# Antibody Fv design against a type I methionyl aminopeptidase

Target, type I methionyl aminopeptidase from Rhodospirillales (residues unprefixed): MVDPNDQEVAAMRAAGDIAGQFIDAVDRTDMATWSPEDWRGFIEAICSAYVDALIEQQIAINIALSKVQGVPG

Starting Fv (heavy chain H: and light chain L:, each numbered sequentially): VH: QVQLQQSGAELMKPGASVKISCKATGYVFLSYKIAWVKQRPGHGLEWIGEISLLTGKKNYNEKFKGKATFTADTSSNTAYMQLSSLTSEDSAVYYCARSSLTSVVFDYWGQGTTLTVSS VL: DIQMTQTTSSLSASLGDRVTISCRASQDVLLRLNWYQQKPDGTVKLLIYYANLLQSGVPSRFSGSGSGTDYSLTISNLEQEDIATYFCQQYNSYPLTFGGGTKLEIK

The two are predicted to dock like this:
Amino acid sequence: MVDPNDQEVAAMRAAGDIAGQFIDAVDRTDMATWSPEDWRGFIEAICSAYVDALIEQQIAINIALSKVQGVPG
Amino acid sequence: QVQLQQSGAELMKPGASVKISCKATGYVFLSYKIAWVKQRPGHGLEWIGEISLLTGKKNYNEKFKGKATFTADTSSNTAYMQLSSLTSEDSAVYYCARSSLTSVVFDYWGQGTTLTVSS
Amino acid sequence: DIQMTQTTSSLSASLGDRVTISCRASQDVLLRLNWYQQKPDGTVKLLIYYANLLQSGVPSRFSGSGSGTDYSLTISNLEQEDIATYFCQQYNSYPLTFGGGTKLEIK
Repeated sequence: MVDPNDQEVAAMRAAGDIAGQFIDAVDRTDMATWSPEDWRGFIEAICSAYVDALIEQQIAINIALSKVQGVPG
Repeated sequence: QVQLQQSGAELMKPGASVKISCKATGYVFLSYKIAWVKQRPGHGLEWIGEISLLTGKKNYNEKFKGKATFTADTSSNTAYMQLSSLTSEDSAVYYCARSSLTSVVFDYWGQGTTLTVSS
Repeated sequence: DIQMTQTTSSLSASLGDRVTISCRASQDVLLRLNWYQQKPDGTVKLLIYYANLLQSGVPSRFSGSGSGTDYSLTISNLEQEDIATYFCQQYNSYPLTFGGGTKLEIK
């Protein structure tokens, strides 16, 4: 496995927070009892949170770069 | 196929309350947020607020606090918005829309529900 | 609250034209801007998010640009199906706010 960079690690943490919230919301801690729909919802929530976090980090990087470089038109 | 199906048009008198529904199909309801948007001619689109179906957390536009109340029934995959103390200012088309739990990008919208409040 | 202004409320153009719809924010929205299309029947679709990212299934003739307080939606090679009202929406801060809309008609 390729080691994740700092942005990917932060995005994994954001997804992990959502994973914990999903497990709490399903109100069943034994994952062996999860339906296919439960599993799909879990994966969708995690993947969406990961992608959203990466997009937000790119926004922050672009803002920081524009301040240093004086934002050419 | 993701679909948000809203309840039908409503004709109401001032002072009444109304409950608009938004039934979700084609995706896992619990894994998303539902937002509510008001559209009046001359006033454009107004974000009323949103509810996380995962946590039940609600975020209201301050302008609509006391006017709008969000609920959801996860067993029927349906979100609701109740509007109270209706006035003519509440006459509008109301939309529900979906976003991921961590964004405010509305990728799917309901068909709209027309509310007419007349004396 | 961040005010979103679309100064052009209505716009007429011919098939095949290139059209630019403008959106101005009362303060910097840091590229956190979406574009939506509302068809005459009321159907709403997401076109662009994060100022310039094209939503899946949206034709490549749509593009978004801008930064800071000034953003644009460009439609190249205008088609009949592009008759609609176009709204920008910022998500830099709550409450989320929309522009007043620009109605596009084909003459």

All structures here were computed, and all binding outcomes were predictions drawn from them, not measurements.

## H:Ser31→Arg, H:Leu54→Lys and H:Leu101→Ile

In this mutant, predicted target binding was greatly diminished, and the starting Fv remained the working design. H:Ser31 had hydrogen-bonded to the Gly41 backbone, H:Leu54 had rested against Gln21, Phe22 and Ala25, and H:Leu101 against Ile18. The candidate could not be placed reliably on the target. Long, charged side chains may have suited this close, partly nonpolar surface poorly.

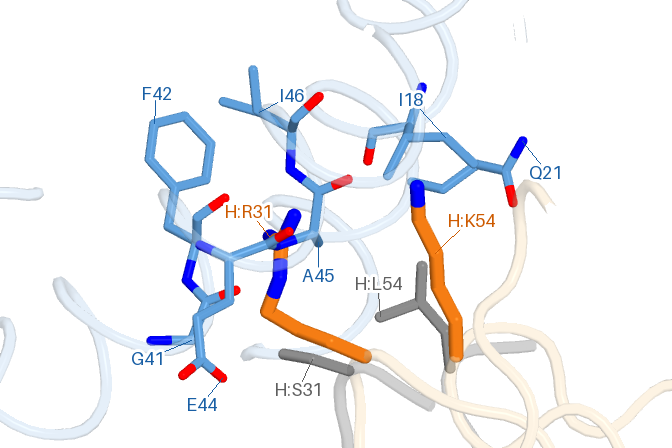
H:Ser31→Arg and H:Leu54→Lys overlaid on the earlier pose near Gln21 and Gly41, with old side chains gray, new ones orange and target residues blue. In every panel, a dashed line is a polar contact in that particular model; only those that persist from model to model count as bonds in the text.

## H:Ser31→Phe, H:Thr55→Met and L:Tyr50→Trp

These replacements were predicted to strongly disfavor complex formation and were dropped. H:Ser31 had sat against Gly41, H:Thr55 had only grazed Gln21, and L:Tyr50 had covered Ile55 and Ile59. All three side chains grew, so crowding was plausible, but no dependable model emerged to show it.

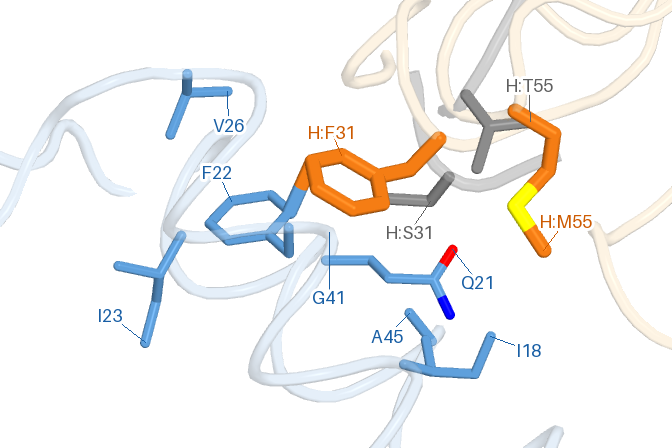
H:Ser31→Phe and H:Thr55→Met with Gln21, Phe22 and Gly41.

## L:Arg32→Gly

This mutant was expected to bind less avidly than the working design. The arginine had formed a salt bridge with Glu56 and leaned on Ile59. Although the new binding geometry was uncertain, glycine had no side chain to supply either interaction, which probably explained the loss. Arginine stayed.

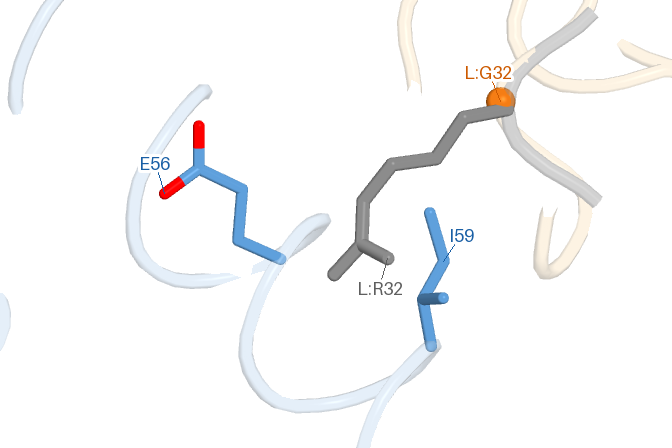
L:Arg32→Gly with Glu56 and Ile59.

## H:Leu30→Thr, H:Leu101→Ile and L:Asn52→Ala

Modeled binding deteriorated sharply versus the working design, and the candidate was set aside. H:Leu30 had touched Ala25 and H:Leu101 had touched Ile18, while L:Asn52 had no lasting partner. Branching nearer the backbone might have disturbed both nonpolar contacts, but the complex was too uncertain to confirm this.

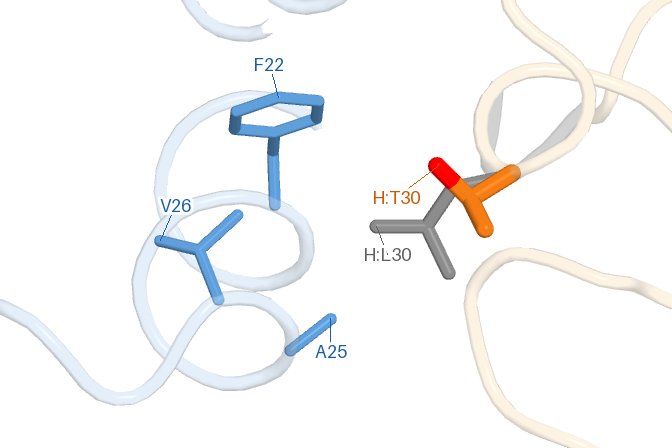
H:Leu30→Thr with Phe22, Ala25 and Val26.

## H:Ser31→Met, H:Tyr32→Arg and H:Leu54→Phe

The predicted effect was a much looser hold on the target, so none was kept. The replacements removed the hydroxyls that had bonded to the Gly41 backbone and to Glu44, and put a rigid ring where leucine had met Gln21, Phe22 and Ala25. Any of these could have mattered, and no trustworthy structure distinguished them.

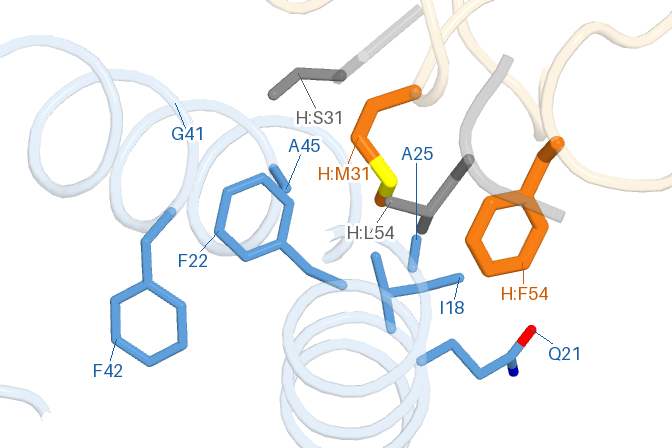
H:Ser31→Met and H:Leu54→Phe with Phe22, Ala25 and Gly41.

## H:Val28→Thr, H:Ser100→Thr and H:Val104→Ser

In this mutant, computed target binding was enhanced, and it became the working design. H:Val28 had lain against Arg40 and Gly41. Threonine, similar in shape but bearing a hydroxyl, kept the Gly41 contact and hydrogen-bonded to Glu44. H:Thr100 preserved serine's bond to Asp52 and, being one methyl larger, also met Ser48.

Neither residue at H:104 made steady contact. Elsewhere, H:Ser31 gained Ala45 and H:Thr102 lost Ala49. The threonines offered a plausible explanation, though no replacement was tested alone.

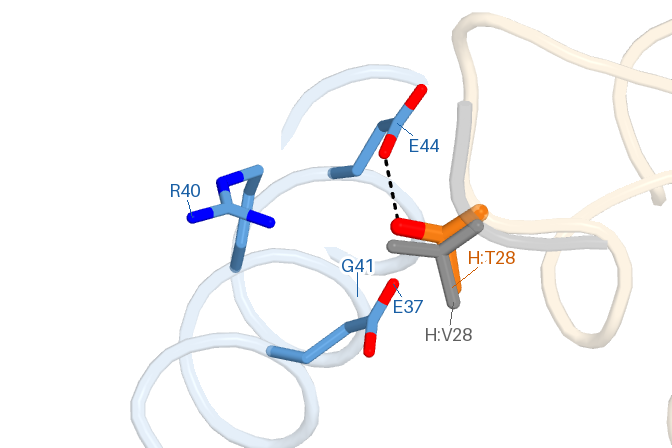
H:Val28→Thr with Arg40, Gly41 and Glu44.

## L:Arg32→Asn

This replacement was predicted to disfavor complex formation and was not adopted. The salt bridge to Glu56 gave way to a glancing contact from the shorter, neutral asparagine. Together with the glycine result, this suggested that the position needed arginine's charge, its reach, or both.

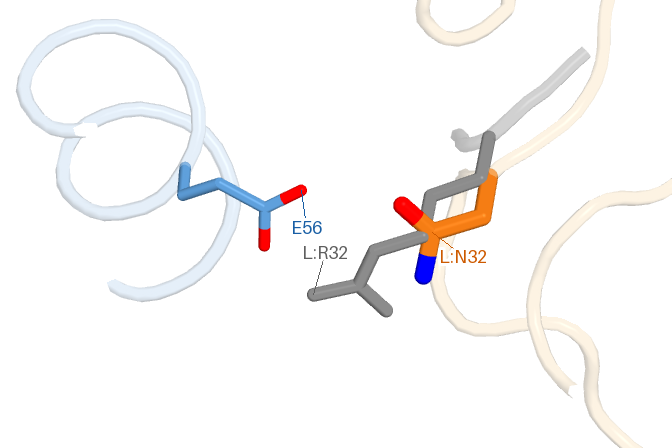
L:Arg32→Asn with Glu56.

## H:Tyr32→Phe and H:Leu54→Ile

The double mutant was expected to bind less avidly than the working design and was discarded. Phenylalanine still lay against Glu44 but lacked the hydroxyl to bond with it. Isoleucine retained Gln21 and Phe22 but lost Ala25. Each conservative replacement thus removed an interaction, and either could have caused the decline.

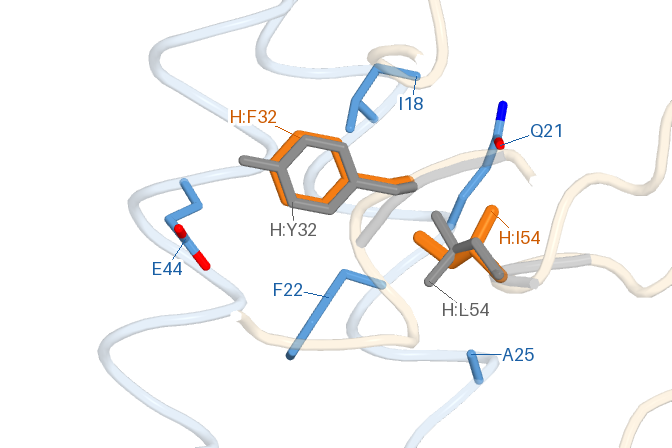
H:Tyr32→Phe and H:Leu54→Ile with Gln21, Phe22, Ala25 and Glu44.

## H:Ser31→Phe, H:Leu54→Ser and L:Leu31→Ile

Predicted binding deteriorated versus the working design, which stayed unchanged. H:Phe31 reached Phe22, Gly41 and Phe42 but gave up serine's bond to the Gly41 backbone. Nearby, H:Thr28 lost Gly41 and its Glu44 bond, and H:Leu30 lost Phe22, suggesting that the ring had displaced its own loop.

H:Ser54 merely brushed Gln21 and Ala25, leaving much of leucine's packing unreplaced. L:Ile31 met Ile59 as leucine had.

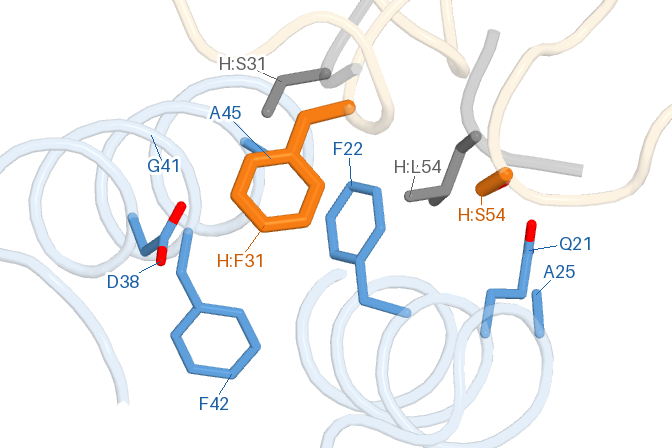
H:Ser31→Phe and H:Leu54→Ser with Gln21, Phe22, Ala25, Gly41 and Phe42.

## H:Thr28→Leu, H:Leu30→His and H:Thr100→Val

The computed hold on the target became far looser, and the candidate was dropped. Its placement was unresolved, but leucine and valine lacked the hydroxyls with which the threonines could bond to Glu44 and Asp52. Histidine also brought polarity to a position that had rested on Phe22. These changes may have compounded one another.

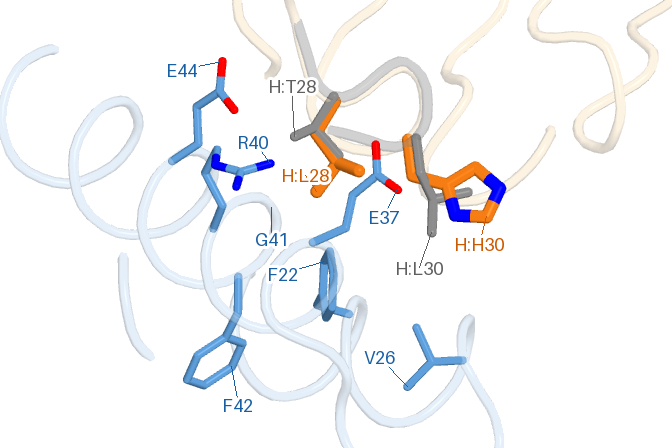
H:Thr28→Leu and H:Leu30→His overlaid on the earlier pose near Phe22, Gly41 and Glu44.

## H:Leu30→Ile and H:Ser52→Asn

In this mutant, predicted target binding was enhanced, and both replacements entered the working design. Isoleucine sat against Phe22 as leucine had, and H:52 had no steady target partner before or after. The contacts did not explain the gain.

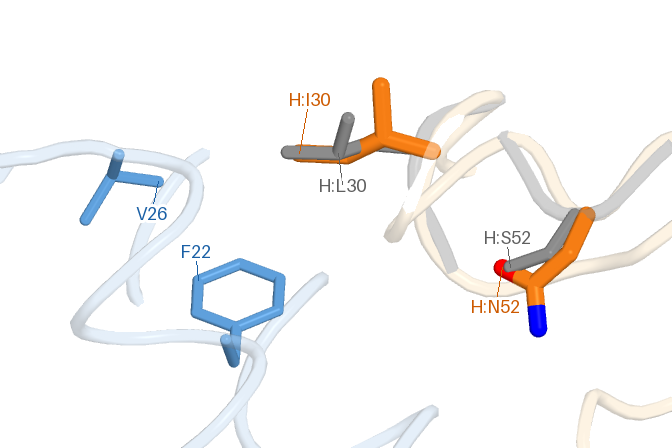
H:Leu30→Ile and H:Ser52→Asn with Phe22 and Val26.

## H:Thr28→Ile and H:Leu101→Ile

This pair was predicted to strongly disfavor complex formation and was not retained. H:Thr28 had bonded to Glu44 through both backbone and side chain, whereas isoleucine touched Glu37 and Gly41 and made neither bond. H:Ile101 settled against Ile18, where leucine had by then only skimmed Ile18 and Ala45. H:Ser31 also lost Ala45, and H:Leu54 lost Ala25. The new packing apparently could not repay these losses.

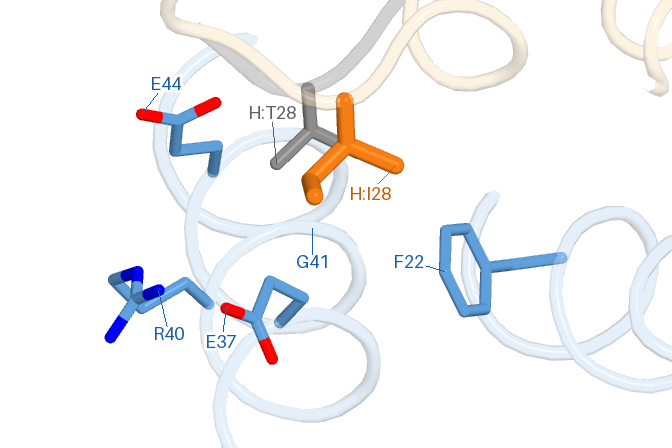
H:Thr28→Ile with Glu37, Gly41 and Glu44.

## H:Thr28→Arg

This mutant was expected to bind less avidly than the working design, so threonine stayed. Arginine kept the Gly41 contact and formed a salt bridge with Asp38, while H:Ser31 gained packing against Gly41. However, both of threonine's bonds to Glu44 disappeared, as did the one from H:Tyr32. The new ion pair seemed worth less than that network.

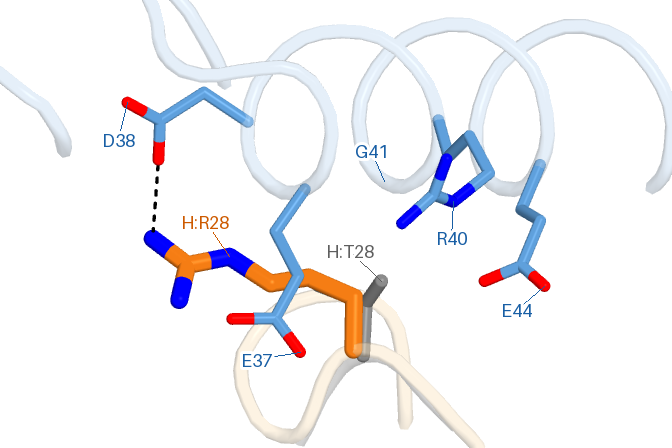
H:Thr28→Arg with Asp38, Gly41 and Glu44.

## H:Thr28→Trp

Modeled binding deteriorated greatly versus the working design, and the replacement was rejected. Tryptophan spread across Arg40, Gly41 and Glu44 but made neither of threonine's hydrogen bonds. As with the other large residues tried here, bulk appeared a poor substitute for a small group bonding to Glu44.

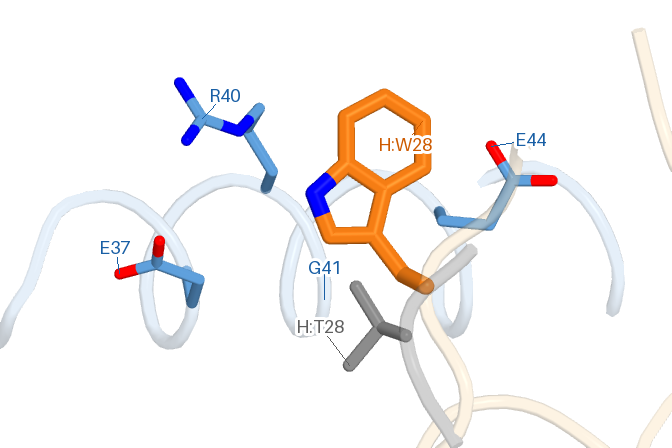
H:Thr28→Trp with Arg40, Gly41 and Glu44.

## L:Tyr91→Phe

The predicted effect was a far tighter hold on the target, and the replacement was kept. Both rings only grazed Glu56, but other residues gained contacts: L:Tyr50 now lay against Glu56 and hydrogen-bonded to it, and L:Arg32 regained Ile59. Removing the hydroxyl probably acted indirectly, letting these residues settle more closely on the target helix.

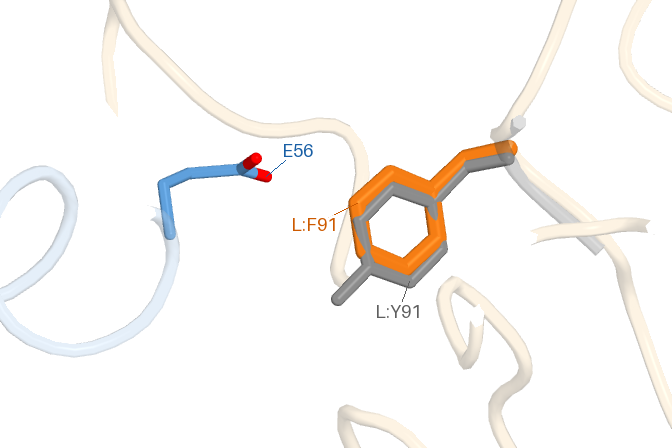
L:Tyr91→Phe with Glu56.

## The final design and what the predictions favored

The best design carried H:Val28→Thr, H:Leu30→Ile, H:Ser52→Asn, H:Ser100→Thr, H:Val104→Ser and L:Tyr91→Phe. It had a confidently modeled interface and was predicted to bind far better than the starting Fv.

Final sequence: VH: QVQLQQSGAELMKPGASVKISCKATGYTFISYKIAWVKQRPGHGLEWIGEINLLTGKKNYNEKFKGKATFTADTSSNTAYMQLSSLTSEDSAVYYCARSTLTSSVFDYWGQGTTLTVSS VL: DIQMTQTTSSLSASLGDRVTISCRASQDVLLRLNWYQQKPDGTVKLLIYYANLLQSGVPSRFSGSGSGTDYSLTISNLEQEDIATYFCQQFNSYPLTFGGGTKLEIK

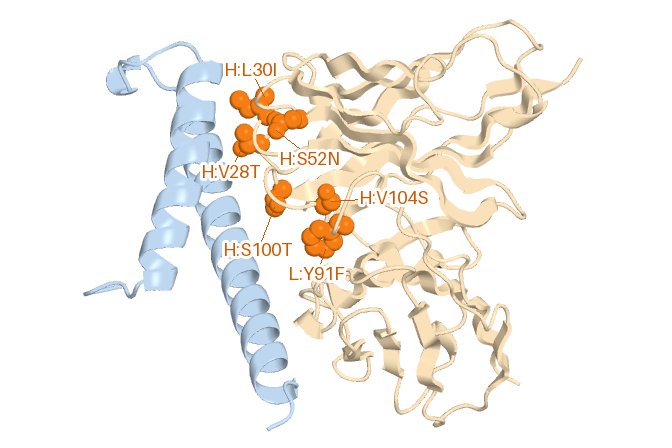
The whole final complex, with the target pale blue, the binder pale orange and side chains that differ from the start as orange spheres.

The predictions favored polar partners for three acidic residues on the target's helical surface. Glu44 took hydrogen bonds from H:Thr28 and H:Tyr32, and Asp52 from H:Thr100 and H:Thr102, all hydroxyl-bearing residues. Glu56 paired with the long, positive L:Arg32 and with L:Tyr50, while phenylalanine was preferred to tyrosine nearby at L:91. The small H:Ser31 bonded to the Gly41 backbone.

Around these bonds, the models favored mostly medium-sized aliphatic side chains. H:Ile30, H:Leu54 and H:Leu101 covered the patch formed by Ile18, Phe22 and Ala25. L:Leu30, L:Leu31 and L:Leu53, together with the L:Tyr50 ring, covered Ile55, Ile59 and Ile63.

The clearest predicted liabilities, each tested alone, were arginine or tryptophan at H:28 and short, neutral residues at L:32. Enlarging H:Ser31, replacing H:Tyr32 or H:Leu54, and placing isoleucine at H:101 also appeared best avoided, although that evidence came only from combined replacements.